# Side-chain replacements in a minibinder against Endonuclease III

The starting design is a 71-residue minibinder that lays two helices against Endonuclease III from Synechocystis sp., a DNA repair enzyme.

Target sequence: MSSLLRKMASKKQRATEILLILKKLYPGATCSLDYQTPVQLLVATILSAQCTDERVNKVTPALFQRYPDANALAYGDRQEIEELIHSTGFFRNKAKNIQGACRKIVEEFDGEVPQRMEELLTLPGVARKTANVVLAHAFGILAGVTVDTHVKRLSQRLGLTKATDPIRIERDLMKLIPQPDWENFSIHIIYHGRAVCAARKPLCGECQLAHLCPSAQAS

Starting binder sequence: MSEREKERALRALFRERREFARQRRAAFEAGKAAFYARHGEGRPEEAVRQFNQRQFQQNVAIQRKIEAVEQ

Here is the predicted structure of the unmutated complex.
Amino acid sequence: MSSLLRKMASKKQRATEILLILKKLYPGATCSLDYQTPVQLLVATILSAQCTDERVNKVTPALFQRYPDANALAYGDRQEIEELIHSTGFFRNKAKNIQGACRKIVEEFDGEVPQRMEELLTLPGVARKTANVVLAHAFGILAGVTVDTHVKRLSQRLGLTKATDPIRIERDLMKLIPQPDWENFSIHIIYHGRAVCAARKPLCGECQLAHLCPSAQAS
Amino acid sequence: MSEREKERALRALFRERREFARQRRAAFEAGKAAFYARHGEGRPEEAVRQFNQRQFQQNVAIQRKIEAVEQ
Repeated sequence: MSSLLRKMASKKQRATEILLILKKLYPGATCSLDYQTPVQLLVATILSAQCTDERVNKVTPALFQRYPDANALAYGDRQEIEELIHSTGFFRNKAKNIQGACRKIVEEFDGEVPQRMEELLTLPGVARKTANVVLAHAFGILAGVTVDTHVKRLSQRLGLTKATDPIRIERDLMKLIPQPDWENFSIHIIYHGRAVCAARKPLCGECQLAHLCPSAQAS
Repeated sequence: MSEREKERALRALFRERREFARQRRAAFEAGKAAFYARHGEGRPEEAVRQFNQRQFQQNVAIQRKIEAVEQ
């Protein structure tokens, strides 16, 4: 453990410093999905599962030109939607979820993406991570800390949580990070998890968080 | 703040949010064009990220004002 780690008396102080460092490392880190409406963000976010934002953005112009709103997607041709999104991978399940989500939006929410977490979670293919992205970026509603595999791995490695359940991890992180920073924290941790702190063989020798990390590997 | 004052303030903030949303397409095209004029067209994802960050910050700012009035 570094002497700085010993001087920082609380997880909260350490979490604050971690975020400051990550903001300097990844100053452009944010949602890079291209969308014009909340429905379009929801659809793009579903497409981004196990897919890069770059590839999603190559797909969505044609998709949204053909299917510009929830009603069009809800009642559109499933096979045509599958063809339009095919290069994003898992396209049959994604098309099913997109249509199911849009049908529910049209039929139960008057064609408007709901602005409450519990309502978003009723949509096919929408977990808390998708709901948090839509709430934050379409509506500015910061309802929680998005927990994906990177946030789980890094928050555990950084000693910010001992939990393994994503809901409990989110609650632990919400206590440490001020609400205005919840979405930024998630995004910056994800960038770092992709660039440095990989699941296998993390690059601790190059990690600028190593002095704040209980899991840092001495090499 | 009285109930009447709260109602007036919220109506103004909801109007601000609706106008911000209405302008999104034009703002995106202008922001993309400005980015490309400064940096060239080789970084389309960066243009989107820069635009999305500004939009996110404004949406959060508007929402925080709404929440403060509702308290």

Helix 2 supplies most of the interface. Its E45, V48, R49, N52 and Q53 meet the target's T30–D34 loop and E54, while its F56, N59, V60 and Q63 lie along target A136–L142. From helix 1, binder R24 hydrogen-bonds to the backbone of target Y35, and binder F28 rests against target D34. All structures and outcomes here are computed predictions, not laboratory measurements.

## 1. F56V+V60E

Bearing F56V+V60E, the binder is predicted to bind far less strongly than the starting design. Binder F56 and V60 originally share a patch around target L142, and the mutant cannot be placed reliably. Shrinking the ring and adding a charge may both spoil nonpolar packing there.

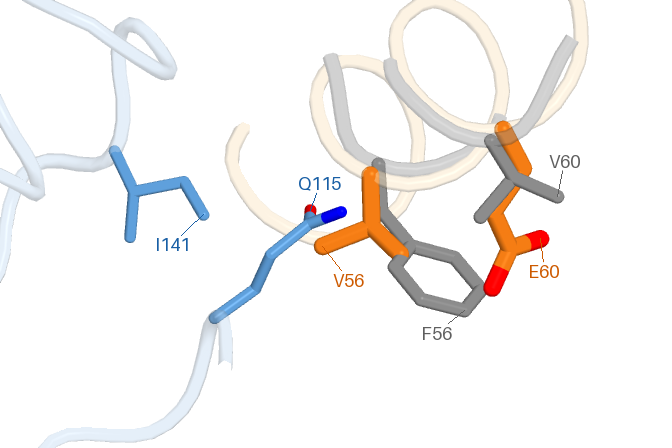
F56V+V60E near target Q115 and I141, with the old binder laid onto the new pose, old side chains gray, new ones orange and target residues blue. Only one of the repeated predictions is pictured each time, with dashes for its possible hydrogen bonds; the description keeps to bonds found in a majority of the models.

## 2. F28N+V48Y

When it comes to F28N+V48Y, modelled binding gets much worse. Both original side chains touch target D34, and the mutant has no dependable placement. Losing the ring at binder position 28 or crowding the loop with tyrosine could be responsible.

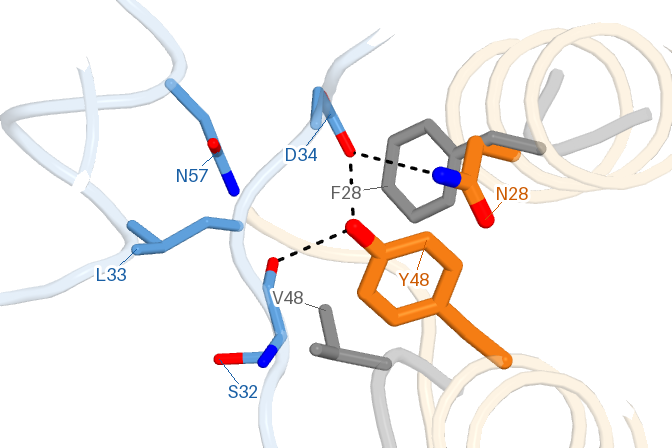
F28N+V48Y near target S32, L33, D34 and N57, with the old binder laid onto the new pose.

## 3. A12Q+V48K

The verdict on A12Q+V48K is greatly reduced predicted binding. Binder A12 has no stable target contact, whereas V48 lies against target S32 and D34. The mutant's position is too uncertain to supply new contacts, and neither replacement can be blamed alone.

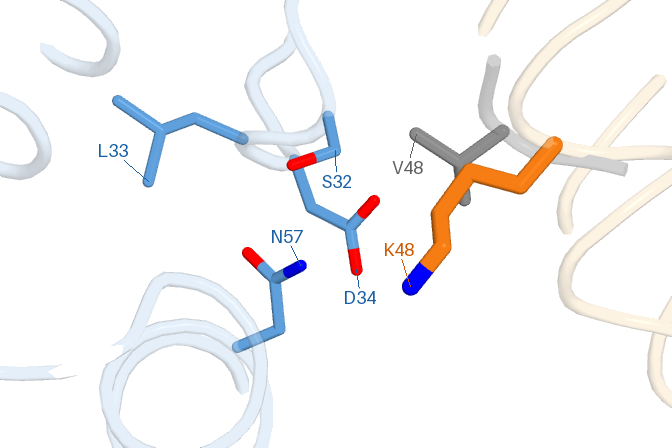
V48K beside target S32, L33, D34 and N57.

## 4. E45D+R49Q

With E45D+R49Q, binding holds about steady, per the model. The shorter binder D45 withdraws from the like-charged target E54. Binder Q49 trades the arginine's contacts with target T30 and S32 for hydrogen bonds to target Y191 and the G28 backbone. Packing lost by binder V48 and Q53 may offset the gains, and the start remains the running best.

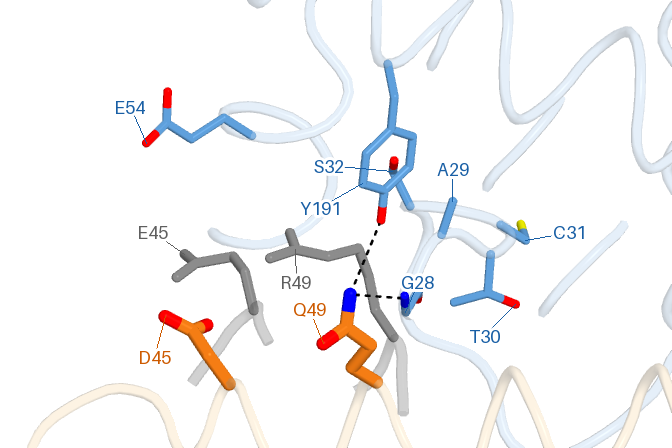
E45D+R49Q with target G28–S32, E54 and Y191.

## 5. F28E+R64W

Bearing F28E+R64W, the binder is expected to bind less strongly. Binder E28 loses the ring's contact with target D34 and only grazes target Q36, while binder W64 gives up a marginal contact with target P180. A carboxylate may be unwelcome near the acidic D34, though its effect is not isolated.

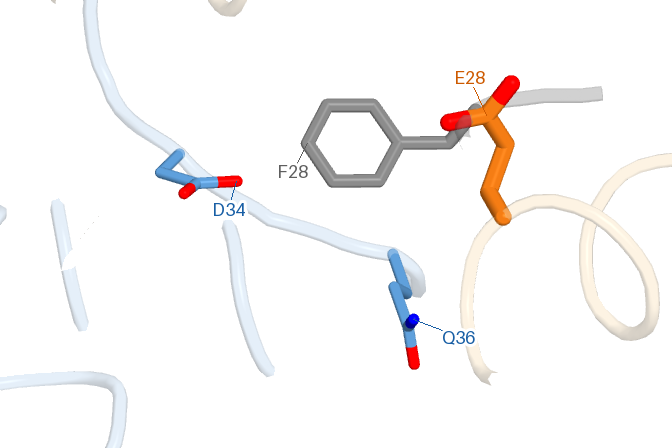
F28E beside target D34 and Q36.

## 6. F56Y+N59K

As for F56Y+N59K, predicted binding stays about where it was. Binder Y56 keeps the phenylalanine's contacts with target A136, H137, L142 and E183, suggesting that either ring fits. Binder K59 retains the hydrogen bond to the target H137 backbone and reaches that of A138, but leaves F139. Neither replacement is carried forward.

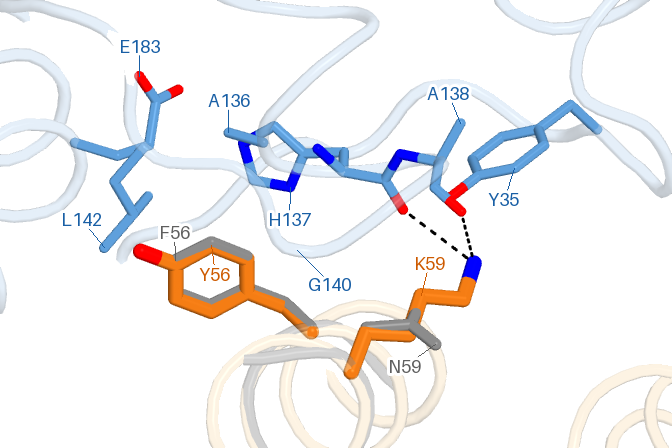
F56Y+N59K among target A136, H137, A138, L142 and E183.

## 7. R49Y+F56N

The computed verdict on R49Y+F56N is sharply reduced binding. Binder R49 originally lies against target T30 and S32, and no trustworthy arrangement emerges for the mutant. A small, polar asparagine probably cannot fill the space of binder F56, although the tyrosine may also contribute.

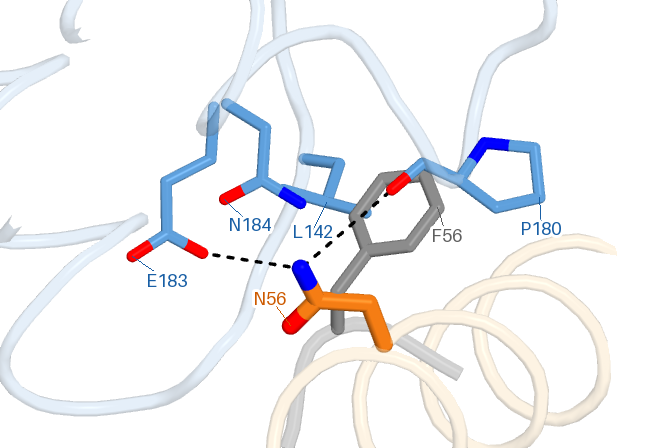
F56N near target L142, P180, E183 and N184, with the old binder laid onto the new pose.

## 8. R25P+R49Q

With R25P+R49Q, binding rises, per the model. Binder Q49 keeps contact with target T30 and S32, and its amide adds a hydrogen bond to target Y191. Binder P25, like the arginine before it, only brushes target Q36. The new bond may help, but R49Q brings no net gain alongside E45D, so credit stays with the pair. This mutant becomes the running best.

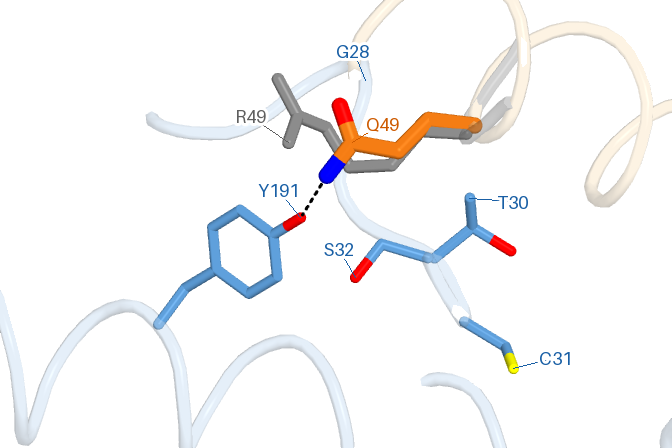
R49Q with target G28, T30, C31, S32 and Y191.

## 9. R24L

Bearing R24L, the binder is predicted to bind less strongly than the new running best. Binder R24 hydrogen-bonds to the target Y35 backbone and lies along Y35 and Q36. Leucine has no side-chain donor and merely skims Q36. New hydrogen bonds from binder E29 and Q55 apparently fail to compensate.

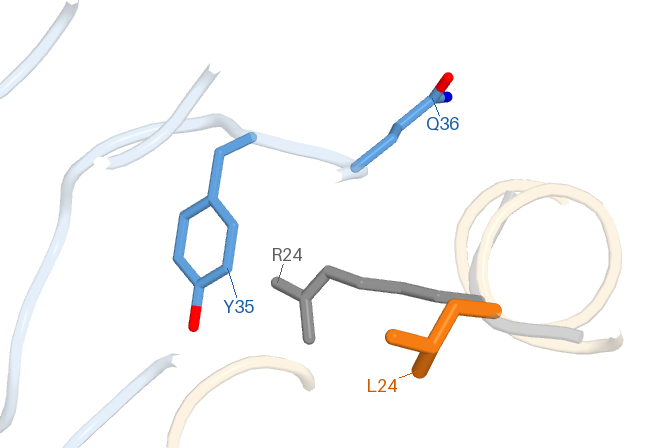
R24L beside target Y35 and Q36.

## 10. F56Q

When it comes to F56Q, modelled binding gets much worse. Without the ring that sits among target A136, H137, L142 and E183, the binder has no reliable placement. This replacement isolates binder position 56 and suggests that a flexible amide cannot stand in for a broad aromatic surface.

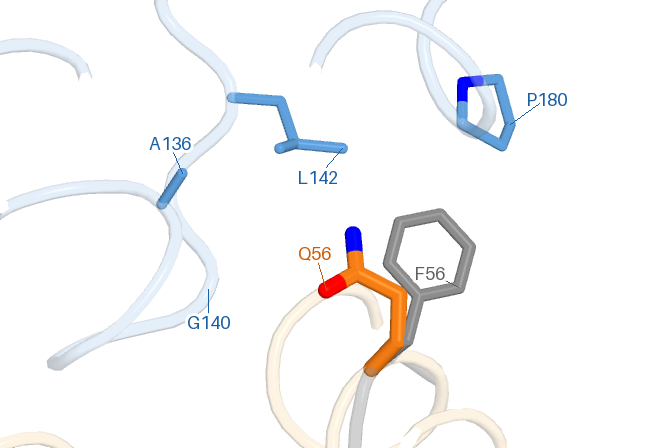
F56Q near target A136, G140, L142 and P180, with the old binder laid onto the new pose.

## 11. V60Y

The verdict on V60Y is reduced predicted binding. The tyrosine keeps target L142 but leaves G140 and extends to Q179 and P180. Farther along the helix, binder Q49 loses its bond to target Y191, and binder Q53 parts from target T30. The larger side chain may shift how the helix sits.

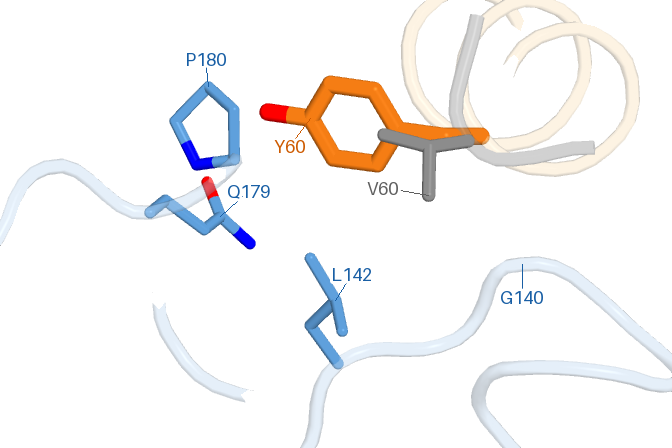
V60Y among target G140, L142, Q179 and P180.

## 12. R18K+A21V

With R18K+A21V, binding rises slightly, per the model. Binder V21 reaches target P38 and F139, where alanine makes no lasting contact, and binder Q53 gains a hydrogen bond to the target P27 backbone. Binder position 18 stays off the interface, so the added nonpolar packing is the likelier cause, though it is not tested alone. Both replacements join the running best.

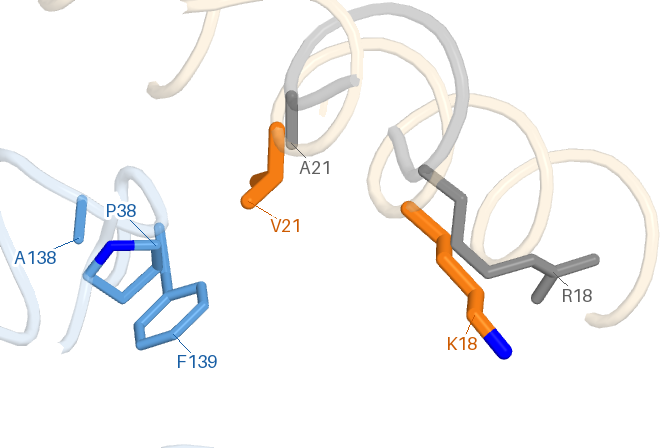
R18K+A21V with target P38, A138 and F139.

## 13. N52L

Bearing N52L, the binder is expected to bind far less strongly. The amide of binder N52 hydrogen-bonds to the backbone of target C31 and L33. Leucine is similar in size but cannot make these bonds, and the mutant's placement becomes uncertain, suggesting that the asparagine anchors the helix to this loop.

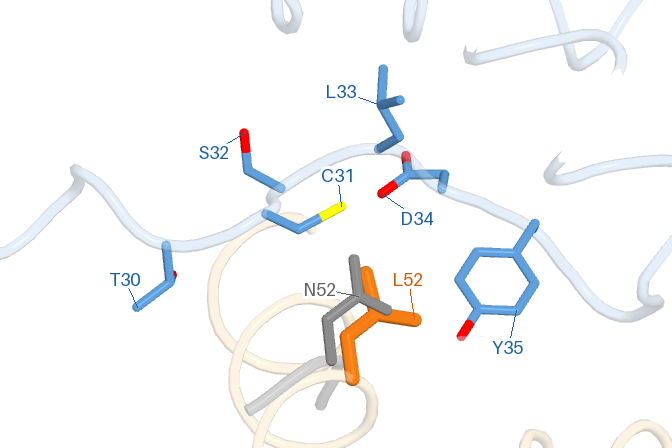
N52L beside target T30–Y35.

## 14. V21Q+N59M

As for V21Q+N59M, predicted binding gets slightly worse. Binder Q21 exchanges packing against target P38 and F139 for a hydrogen bond to the A138 backbone. Binder M59 loses the backbone bonds to target H137 and A138 but stays against F139 and G140. Partial compensation may explain the small cost.

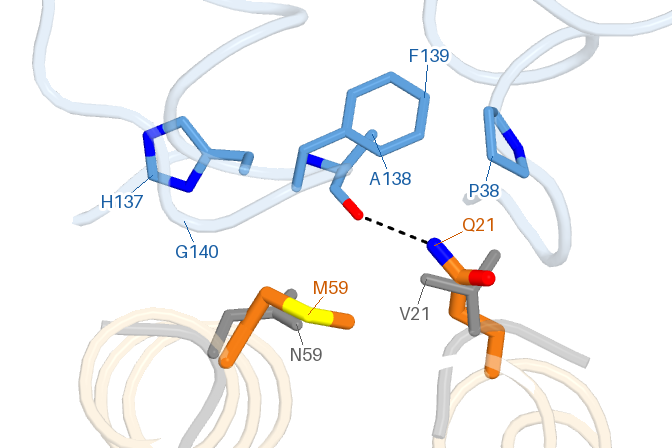
V21Q+N59M with target P38 and H137–G140.

## 15. P25A+R64Q

The computed verdict on P25A+R64Q is essentially unchanged binding. Binder A25 meets target Q36 as the proline does, and binder Q64 remains at the fringe of target P180. Some contacts elsewhere lapse without evident cost. Proline itself thus seems dispensable, but the running best is retained.

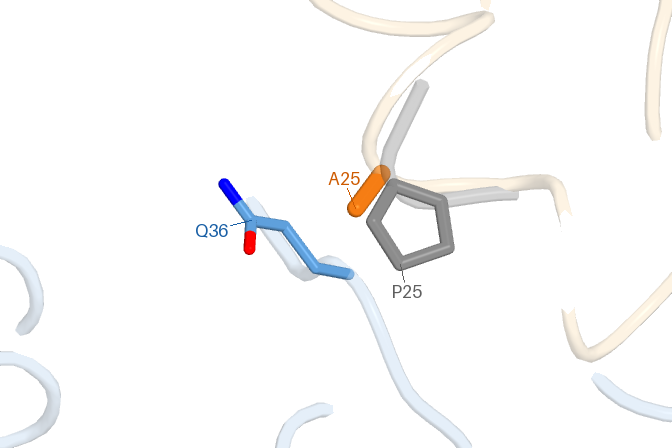
P25A beside target Q36.

## 16. R24L

With R24L, now in the background containing K18 and V21, binding drops steeply, per the model. Leucine touches target Q36 but forfeits the arginine's hydrogen bonds to the backbone and side chain of target Y35. Binder V21, Q53 and N59 also lose contacts, suggesting that R24 helps seat both helices.

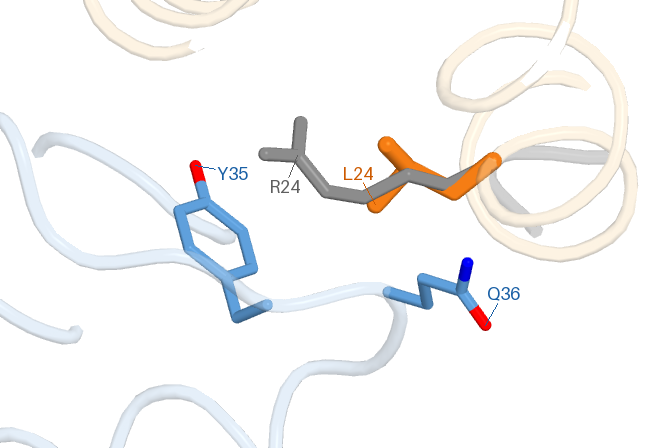
R24L with target Y35 and Q36.

## 17. V48K

Bearing V48K, the binder is predicted to bind more strongly. Where valine simply touches target D34, lysine forms a salt bridge with it, a plausible source of the gain. The like-charge approach of binder E45 to target E54 also disappears, although binder N52 loses its bond to target L33. The replacement is kept. Its poor showing in mutant 3 may reflect the accompanying A12Q or the different background, which the contacts cannot resolve.

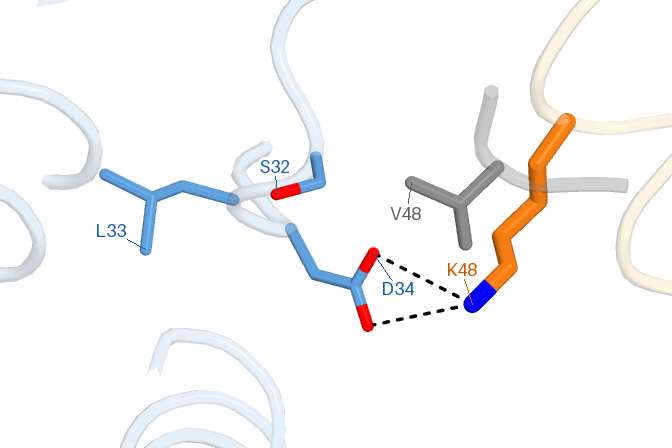
V48K beside target S32, L33 and D34.

## The best design and what the target favors

The best design overall carries R18K+A21V+R25P+V48K+R49Q. Its interface is modelled with confidence, and its predicted binding is far better than that of the start.

Final binder sequence: MSEREKERALRALFRERKEFVRQRPAAFEAGKAAFYARHGEGRPEEAKQQFNQRQFQQNVAIQRKIEAVEQ

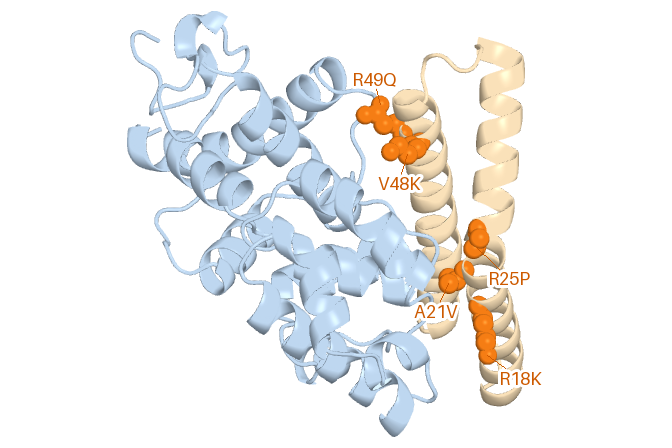
The whole final complex, with the target pale blue, the binder pale orange and side chains that differ from the start as orange spheres.

The predictions favor an interface built on binder positions 56, 52 and 24. Position 56 calls for an aromatic ring against target A136, H137, L142 and E183, either phenylalanine or apparently tyrosine. Position 52 favors asparagine, bonded to the target C31 backbone, and position 24 favors arginine, bonded to the target Y35 backbone.

Around these anchors, the predictions favor compact nonpolar side chains at binder position 21, facing target P38 and F139, and at position 60, facing target G140. In the final background, lysine at 48 complements target D34. Binder Q53 and N59 supply further hydrogen bonds to the target backbone, though position 59 appears fairly tolerant. Support for binder K18, V21, P25 and Q49 comes only from paired replacements, and the bond from Q49 to target Y191 is absent from the final model.

The changes to avoid, by these predictions, are a small or polar nonaromatic residue at binder position 56, leucine in place of the hydrogen-bonding side chains at 24 or 52, and a bulky ring at 60. Replacing binder F28 with a polar or acidic residue also looks risky, although that change is never isolated.